Side-chain replacements in a minibinder for a thioredoxin family protein

The target is a thioredoxin family protein from Clostridium thermarum.

Target sequence: MKEYKATVLNFGAAWCHDWYLQIEVLQAIERELRTPVKFLNVDVDNCPLLAIKYDIKELPTIVILHNEKIKKIITSTQKKEKIFDEIKKVL

Starting minibinder: GERPISDPEVIEVEEDGRVVLLFEVLHDGREVAVELDIDEVTEAELRARYPEAVDAYRRAKAAR

Here is the predicted structure of the unmutated complex.
Amino acid sequence: MKEYKATVLNFGAAWCHDWYLQIEVLQAIERELRTPVKFLNVDVDNCPLLAIKYDIKELPTIVILHNEKIKKIITSTQKKEKIFDEIKKVL
Amino acid sequence: GERPISDPEVIEVEEDGRVVLLFEVLHDGREVAVELDIDEVTEAELRARYPEAVDAYRRAKAAR
């Protein structure tokens, strides 16, 4: 049974074009990672409780968790390599 | 498509007493979070869309 070392939450919405681009980037990162990391996409219009819990104020927003604690929040569009580096830092 | 990939978590919202199921589904190869207020969906609607969440829904309804 696989246990995740980190969780990456990708907050967006159906009307947020950049969210869909970010989903593709995160899928590419997931394929390249050797460490089990959970990637979860969150539509804030359908998941208001999660959006409130993480104080999401702009979209898209990536939240990186380790041991259920926030380790990084990325509120601007970033290149794949930058996001990948931030994820690796929490592992 | 929309089958749950995690057991639903039951969340009681302190401010208004709502009971929400939180779980994850696989949609087009992507893991997506789902929040579902047990008072805003019928069991029949839930069974049609997320059949594996029905047991958690029933338990949450019974606990009220």

All structures and binding outcomes here were computed, and none was measured.

The first trial was E31M/E35V. The binder's Glu31 had a salt bridge to target Lys38 and backbone hydrogen bonds with Asn41, while its Glu35 lay against target Cys47 and Leu49 and hydrogen-bonded to the backbone of Leu49 and Leu50. The variant was far less likely to bind, by the model, and could not be placed reliably. Losing either glutamate's polar contacts might have been responsible.

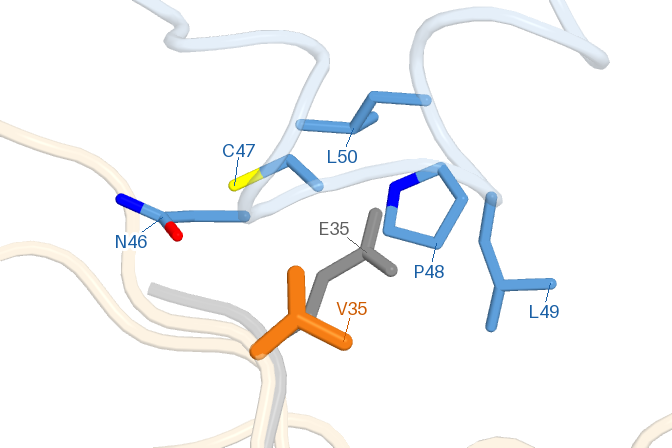
E35V laid onto the earlier pose near target Cys47, Leu49 and Leu50, with the old side chain gray, the new one orange and target residues blue. These views use one predicted model apiece and draw its polar contacts as dashes; the text counts only contacts that most of the models share.

D16L changed a binder loop residue that had no lasting contact with the target. It was computed to be favorable and became the best design so far. Leu16 rested on target Ile52, probably burying some greasy surface. The binder also shifted: its Ile11 and Glu12 reached target Lys53, its Glu9 took over from Glu24 and Glu31 at target Lys38, and its Gly29 lost a hydrogen bond to target Gln27.

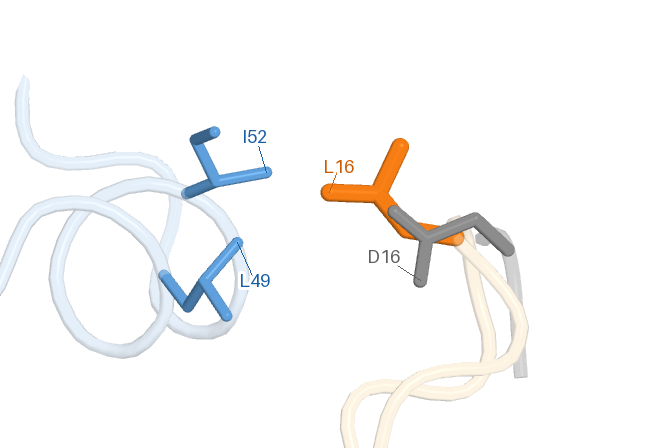
D16L beside target Leu49 and Ile52, with the old binder laid onto the new pose.

L16M/E35T replaced that leucine on target Ile52, along with the glutamate bonded to the target backbone. The pair was expected to hurt badly. Met16 reached target Leu49 and Ile52, and Thr35 touched Cys47 and Leu50, but the hydrogen bonds were gone, perhaps because threonine is too short.

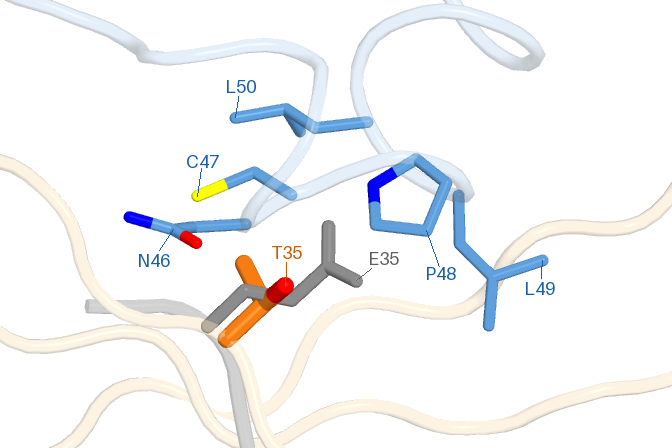
E35T near target Cys47, Leu49 and Leu50.

In V13L/E14M, the outgoing valine sat against target Leu49 and Lys53, and the glutamate formed a salt bridge with Lys53. Binding became much less likely, by the model, and no dependable pose emerged. Crowding by leucine or the missing charge could explain it.

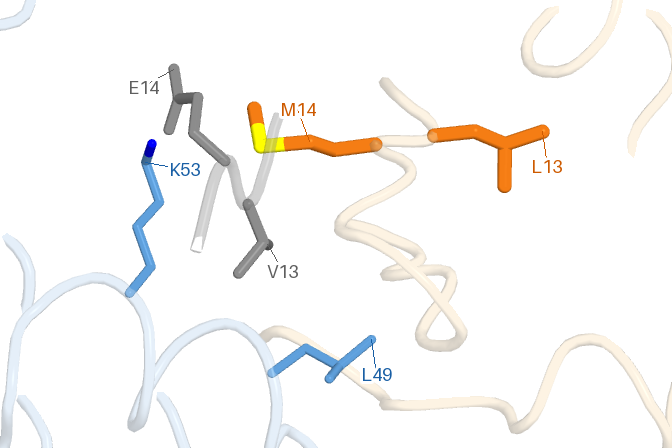
V13L/E14M laid onto the earlier pose beside target Leu49 and Lys53.

V13T/E15N changed the same valine, plus a binder glutamate that only grazed target Lys53. This was computed to be strongly unfavorable. Thr13 merely brushed target Leu49, and Asn15 made no stable contact. A hydroxyl may suit that nonpolar contact poorly, though the valine was not changed alone.

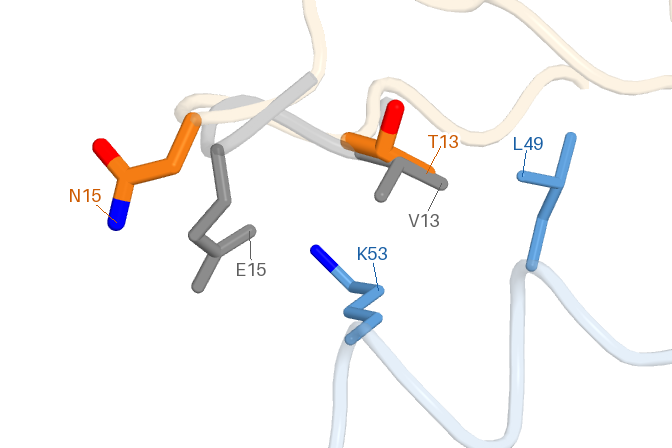
V13T/E15N near target Leu49 and Lys53.

Next came E15D/R30Y, again altering Glu15, along with an arginine on the binder's third strand that lay against target Tyr20 and Ile23. These replacements were expected to help, and both were carried forward. Tyr30 rested on target Ile23 and hydrogen-bonded to target Glu24, while Asp15 had no consistent partner. A ring with a hydroxyl plausibly suits this partly greasy, partly polar helix, but neither change was tested separately.

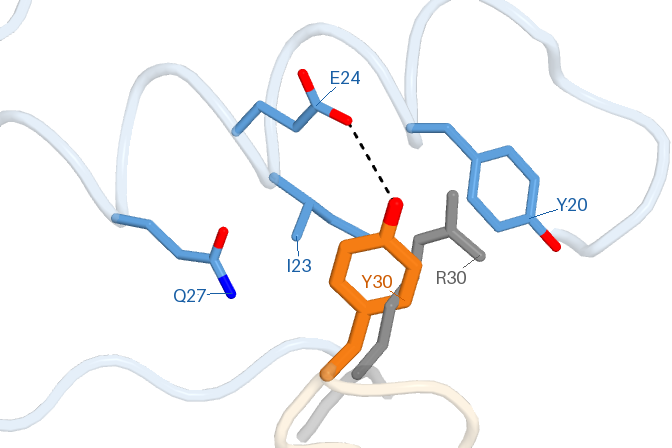
R30Y beside target Tyr20, Ile23, Glu24 and Gln27.

R18A/E35R involved the binder's Arg18 and Glu35, both of which touched target Leu49. The model made this variant far less likely to bind and found no trustworthy pose. Alanine lacks arginine's long carbon stem, and arginine cannot accept hydrogen bonds as glutamate does, so either could have mattered.

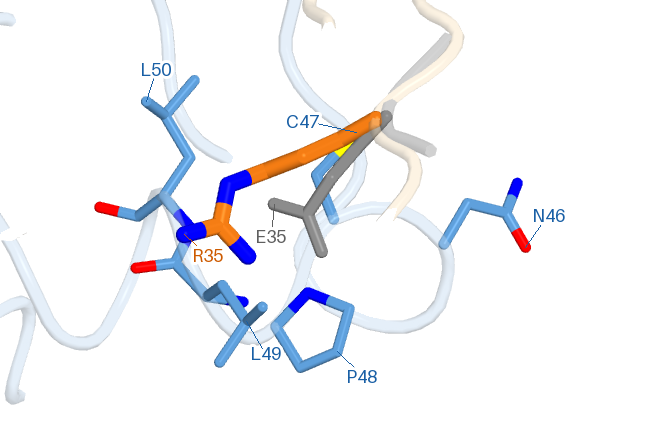
E35R laid onto the earlier pose near target Cys47, Leu49 and Leu50.

L16K/E35F exchanged the leucine on target Ile52 and the glutamate at the target's Leu49 and Leu50 backbone. The computed effect was highly unfavorable, with the binder's placement left uncertain. The pair put a charge at a greasy contact and a nonpolar ring at a polar one, both plausible mismatches.

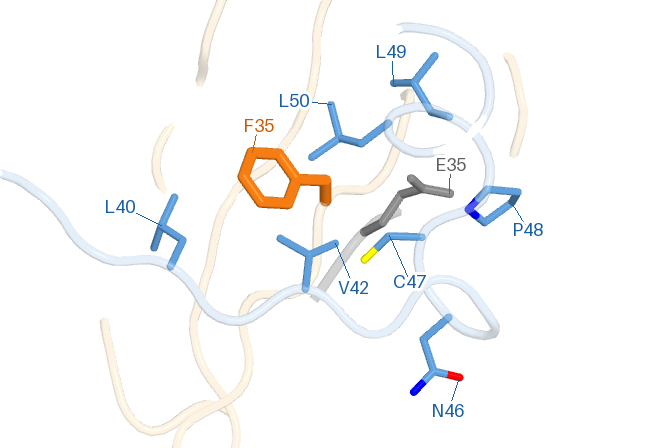
E35F near target Cys47, Leu49 and Leu50.

L16D, on its own, returned the binder residue touching target Ile52 to aspartate. It was expected to hurt considerably. Asp16 did not engage the target, and the binder's Ile11, Glu12 and Val13 all let go of target Lys53. Leucine therefore seemed to hold the neighboring strand against the target as well.

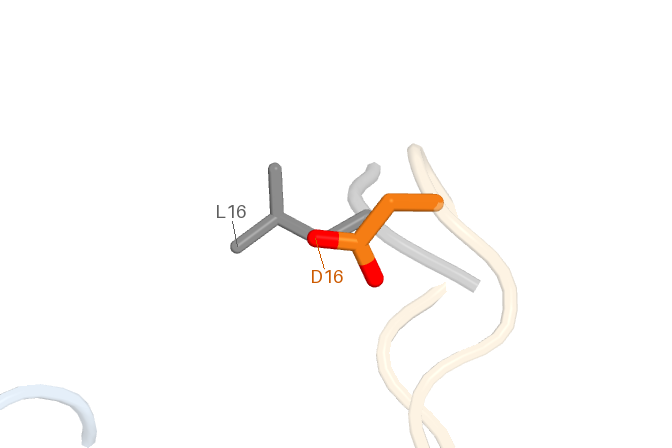
L16D with the old binder laid onto the new pose and no target residue near enough to draw.

L16V/E35Q revisited the binder's contacts with target Ile52 and the backbone of Leu49 and Leu50. This variant was much less likely to bind, by the model. Gln35 preserved the glutamate's contacts and Tyr30 gained one with target Gln27, but Val16 only skimmed Leu49 and Ile52. Valine's shorter reach or the loss of negative charge at position 35 may have been the cost.

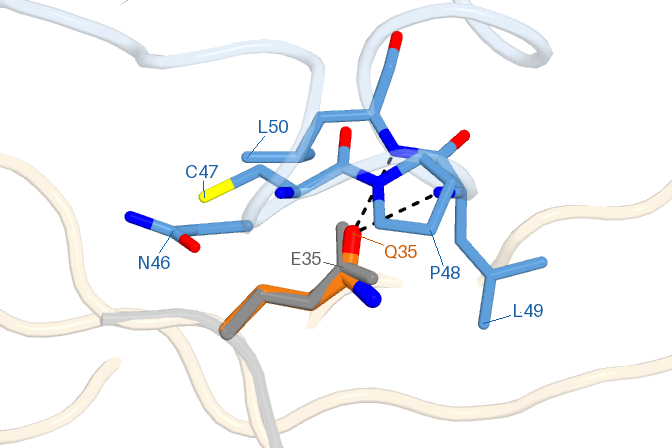
E35Q near target Cys47, Leu49 and Leu50.

I11A/R18E replaced binder side chains lying on target Lys53 and Leu49, respectively. The combination was computed to be very unfavorable, and it yielded no reliable complex. Both new residues offer less nonpolar surface, which may have weakened the packing along this helix.

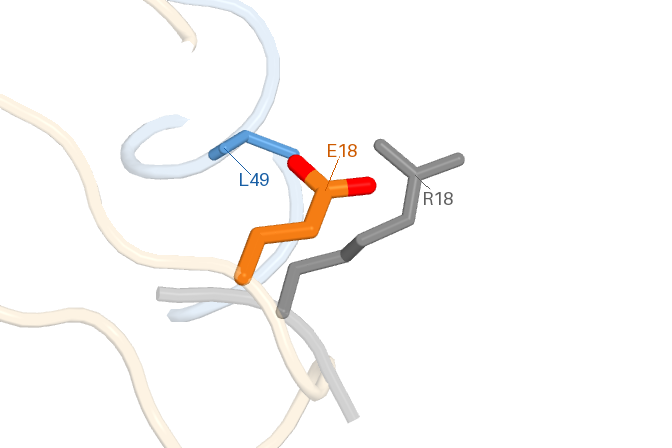
R18E beside target Leu49.

E35V was then tried alone, at the glutamate bonded to the backbone of target Leu49 and Leu50. The model expected it to hurt greatly. Val35 touched target Cys47 and Leu50 without hydrogen bonding, and the binder moved. Its Asp15 paired with target Lys53 and its Leu16 reached Leu49, but Ile11 and Glu12 left Lys53, Val13 left Leu49, and Glu14 approached the like-charged target Glu68. Leu49 and Leu50 lie in a helix's first turn, where backbone NH groups lack partners, so glutamate probably anchored the binder by capping them.

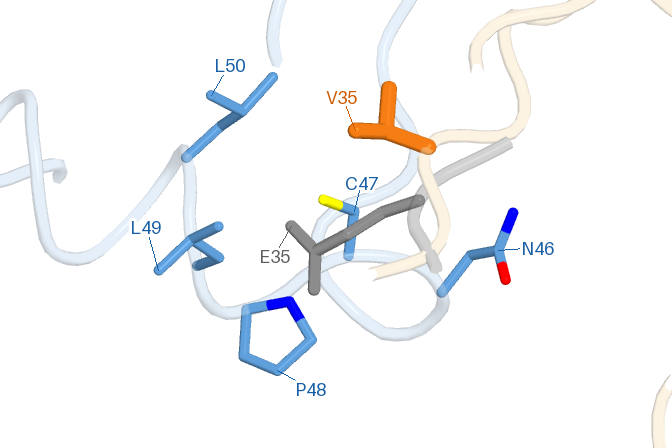
E35V near target Cys47, Leu49 and Leu50.

E14Y/E24D altered the binder's Glu14, salt-bridged to target Lys53, and its Glu24, which in this design paired with target Lys38 and touched Leu40. By the model, binding was far less likely, and the pose was unresolved. Tyrosine gives up the charge and aspartate gives up reach, and either loss might have counted.

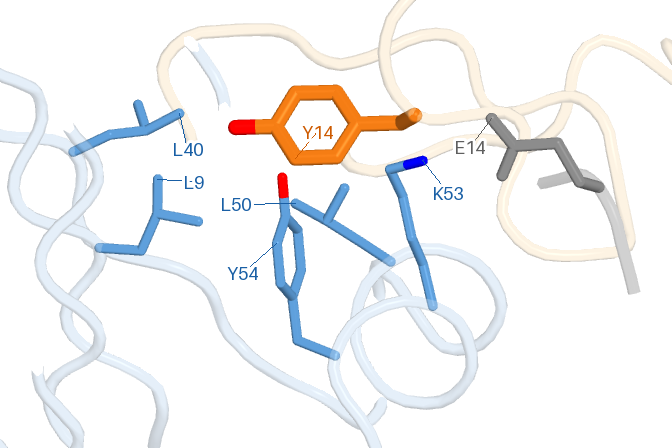
E14Y laid onto the earlier pose near target Leu50, Lys53 and Tyr54.

V20I/E24K changed a second-strand valine resting on target Leu49, together with the same glutamate by target Lys38 and Leu40. The result was computed to be favorable, making this the best design so far. Ile20 reached both Leu49 and Leu50, while Lys24 stayed on Leu40 and hydrogen-bonded to the backbone of target Phe39. A potentially repulsive approach between binder Glu31 and target Glu30 also disappeared. Fuller packing and the new bond may both have contributed, and the old salt bridge was evidently dispensable here.

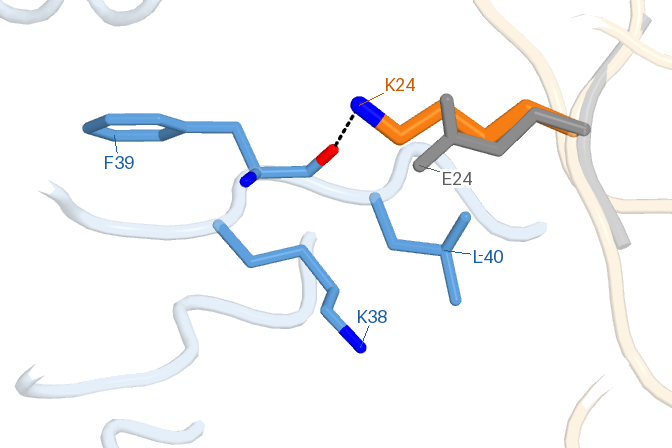
E24K beside target Lys38, Phe39 and Leu40.

G29I gave a side chain to a binder loop glycine that scarcely met target Gln27. It was expected to hurt severely, and the model could not settle on a pose. So faint a contact does not explain that, but the turn may need backbone angles that glycine adopts easily and isoleucine does not.

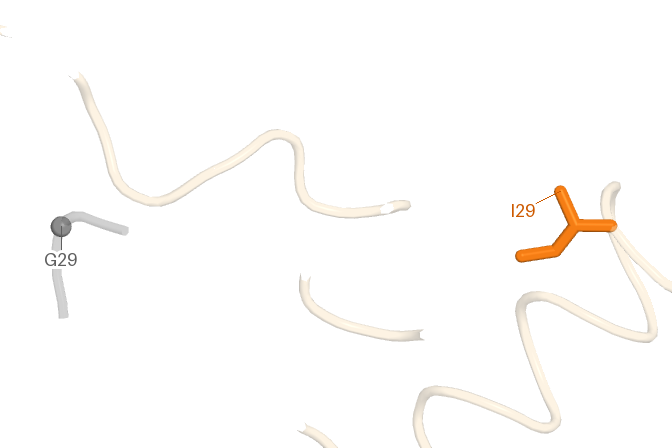
G29I laid onto the earlier pose, with no target residue near enough to draw.

In L22V/A33I, the binder's Leu22 had touched target Leu40 and Leu50, and its Ala33 had sat on Leu40 and Val42 with a backbone hydrogen bond to Asn41. The variant was much less likely to bind, by the model. Val22 lost Leu40, and Ile33 added Cys47 but lost the backbone bond. Isoleucine may have wedged the strands apart, though the shorter valine could share the blame.

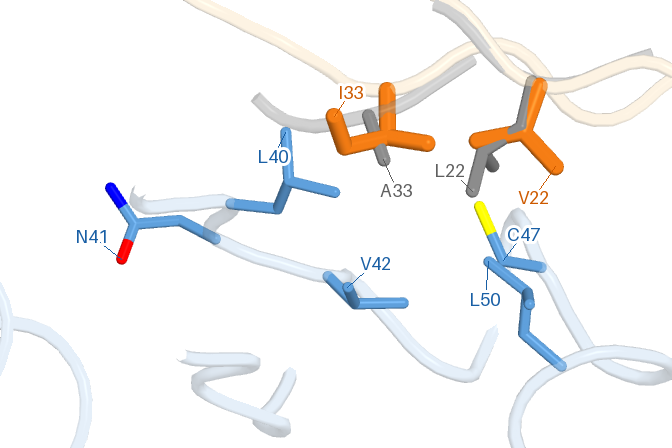
L22V/A33I among target Leu40, Asn41, Val42, Cys47 and Leu50.

L16Q/E35Y replaced the binder's leucine on target Ile52 and its glutamate at the start of the same helix. This was computed to be deeply unfavorable, without a credible pose. Glutamine is probably too polar for the first site, and tyrosine may be too bulky for the second.

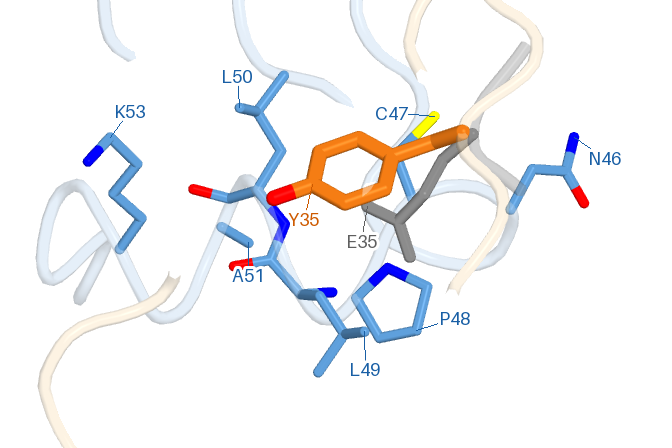
E35Y laid onto the earlier pose near target Cys47, Leu49 and Leu50.

The best design overall carried E15D/D16L/V20I/E24K/R30Y. It was far more likely to bind than the starting design, by the model, and its interface was predicted with confidence.

Final minibinder: GERPISDPEVIEVEDLGRVILLFKVLHDGYEVAVELDIDEVTEAELRARYPEAVDAYRRAKAAR

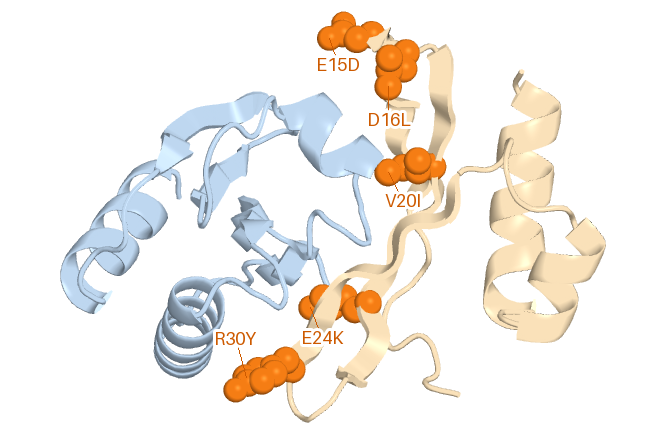
The final complex, with the target pale blue, the binder pale orange and side chains that differ from the start as orange spheres.

For this target, the predictions favor nonpolar cover over Leu40, Leu49, Leu50 and Ile52, supplied by the binder's Val13, Leu16, Ile20, Leu22 and the stem of Arg18. They also favor Glu35 bonded to the backbone of target Leu49 and Leu50. Leu16 and Glu35 have the most direct support, since each was replaced alone.

Evidence from paired replacements, which is less certain, favors a small Ala33 that allows backbone pairing with target Asn41, Tyr30 against target Ile23 and Glu24, Lys24 reaching the target's Phe39 backbone, and Ile11 and Glu14 around target Lys53. The predictions argue against a short or charged side chain at binder position 16, giving up the glutamate at 35, and putting a bulky branched residue in place of Gly29.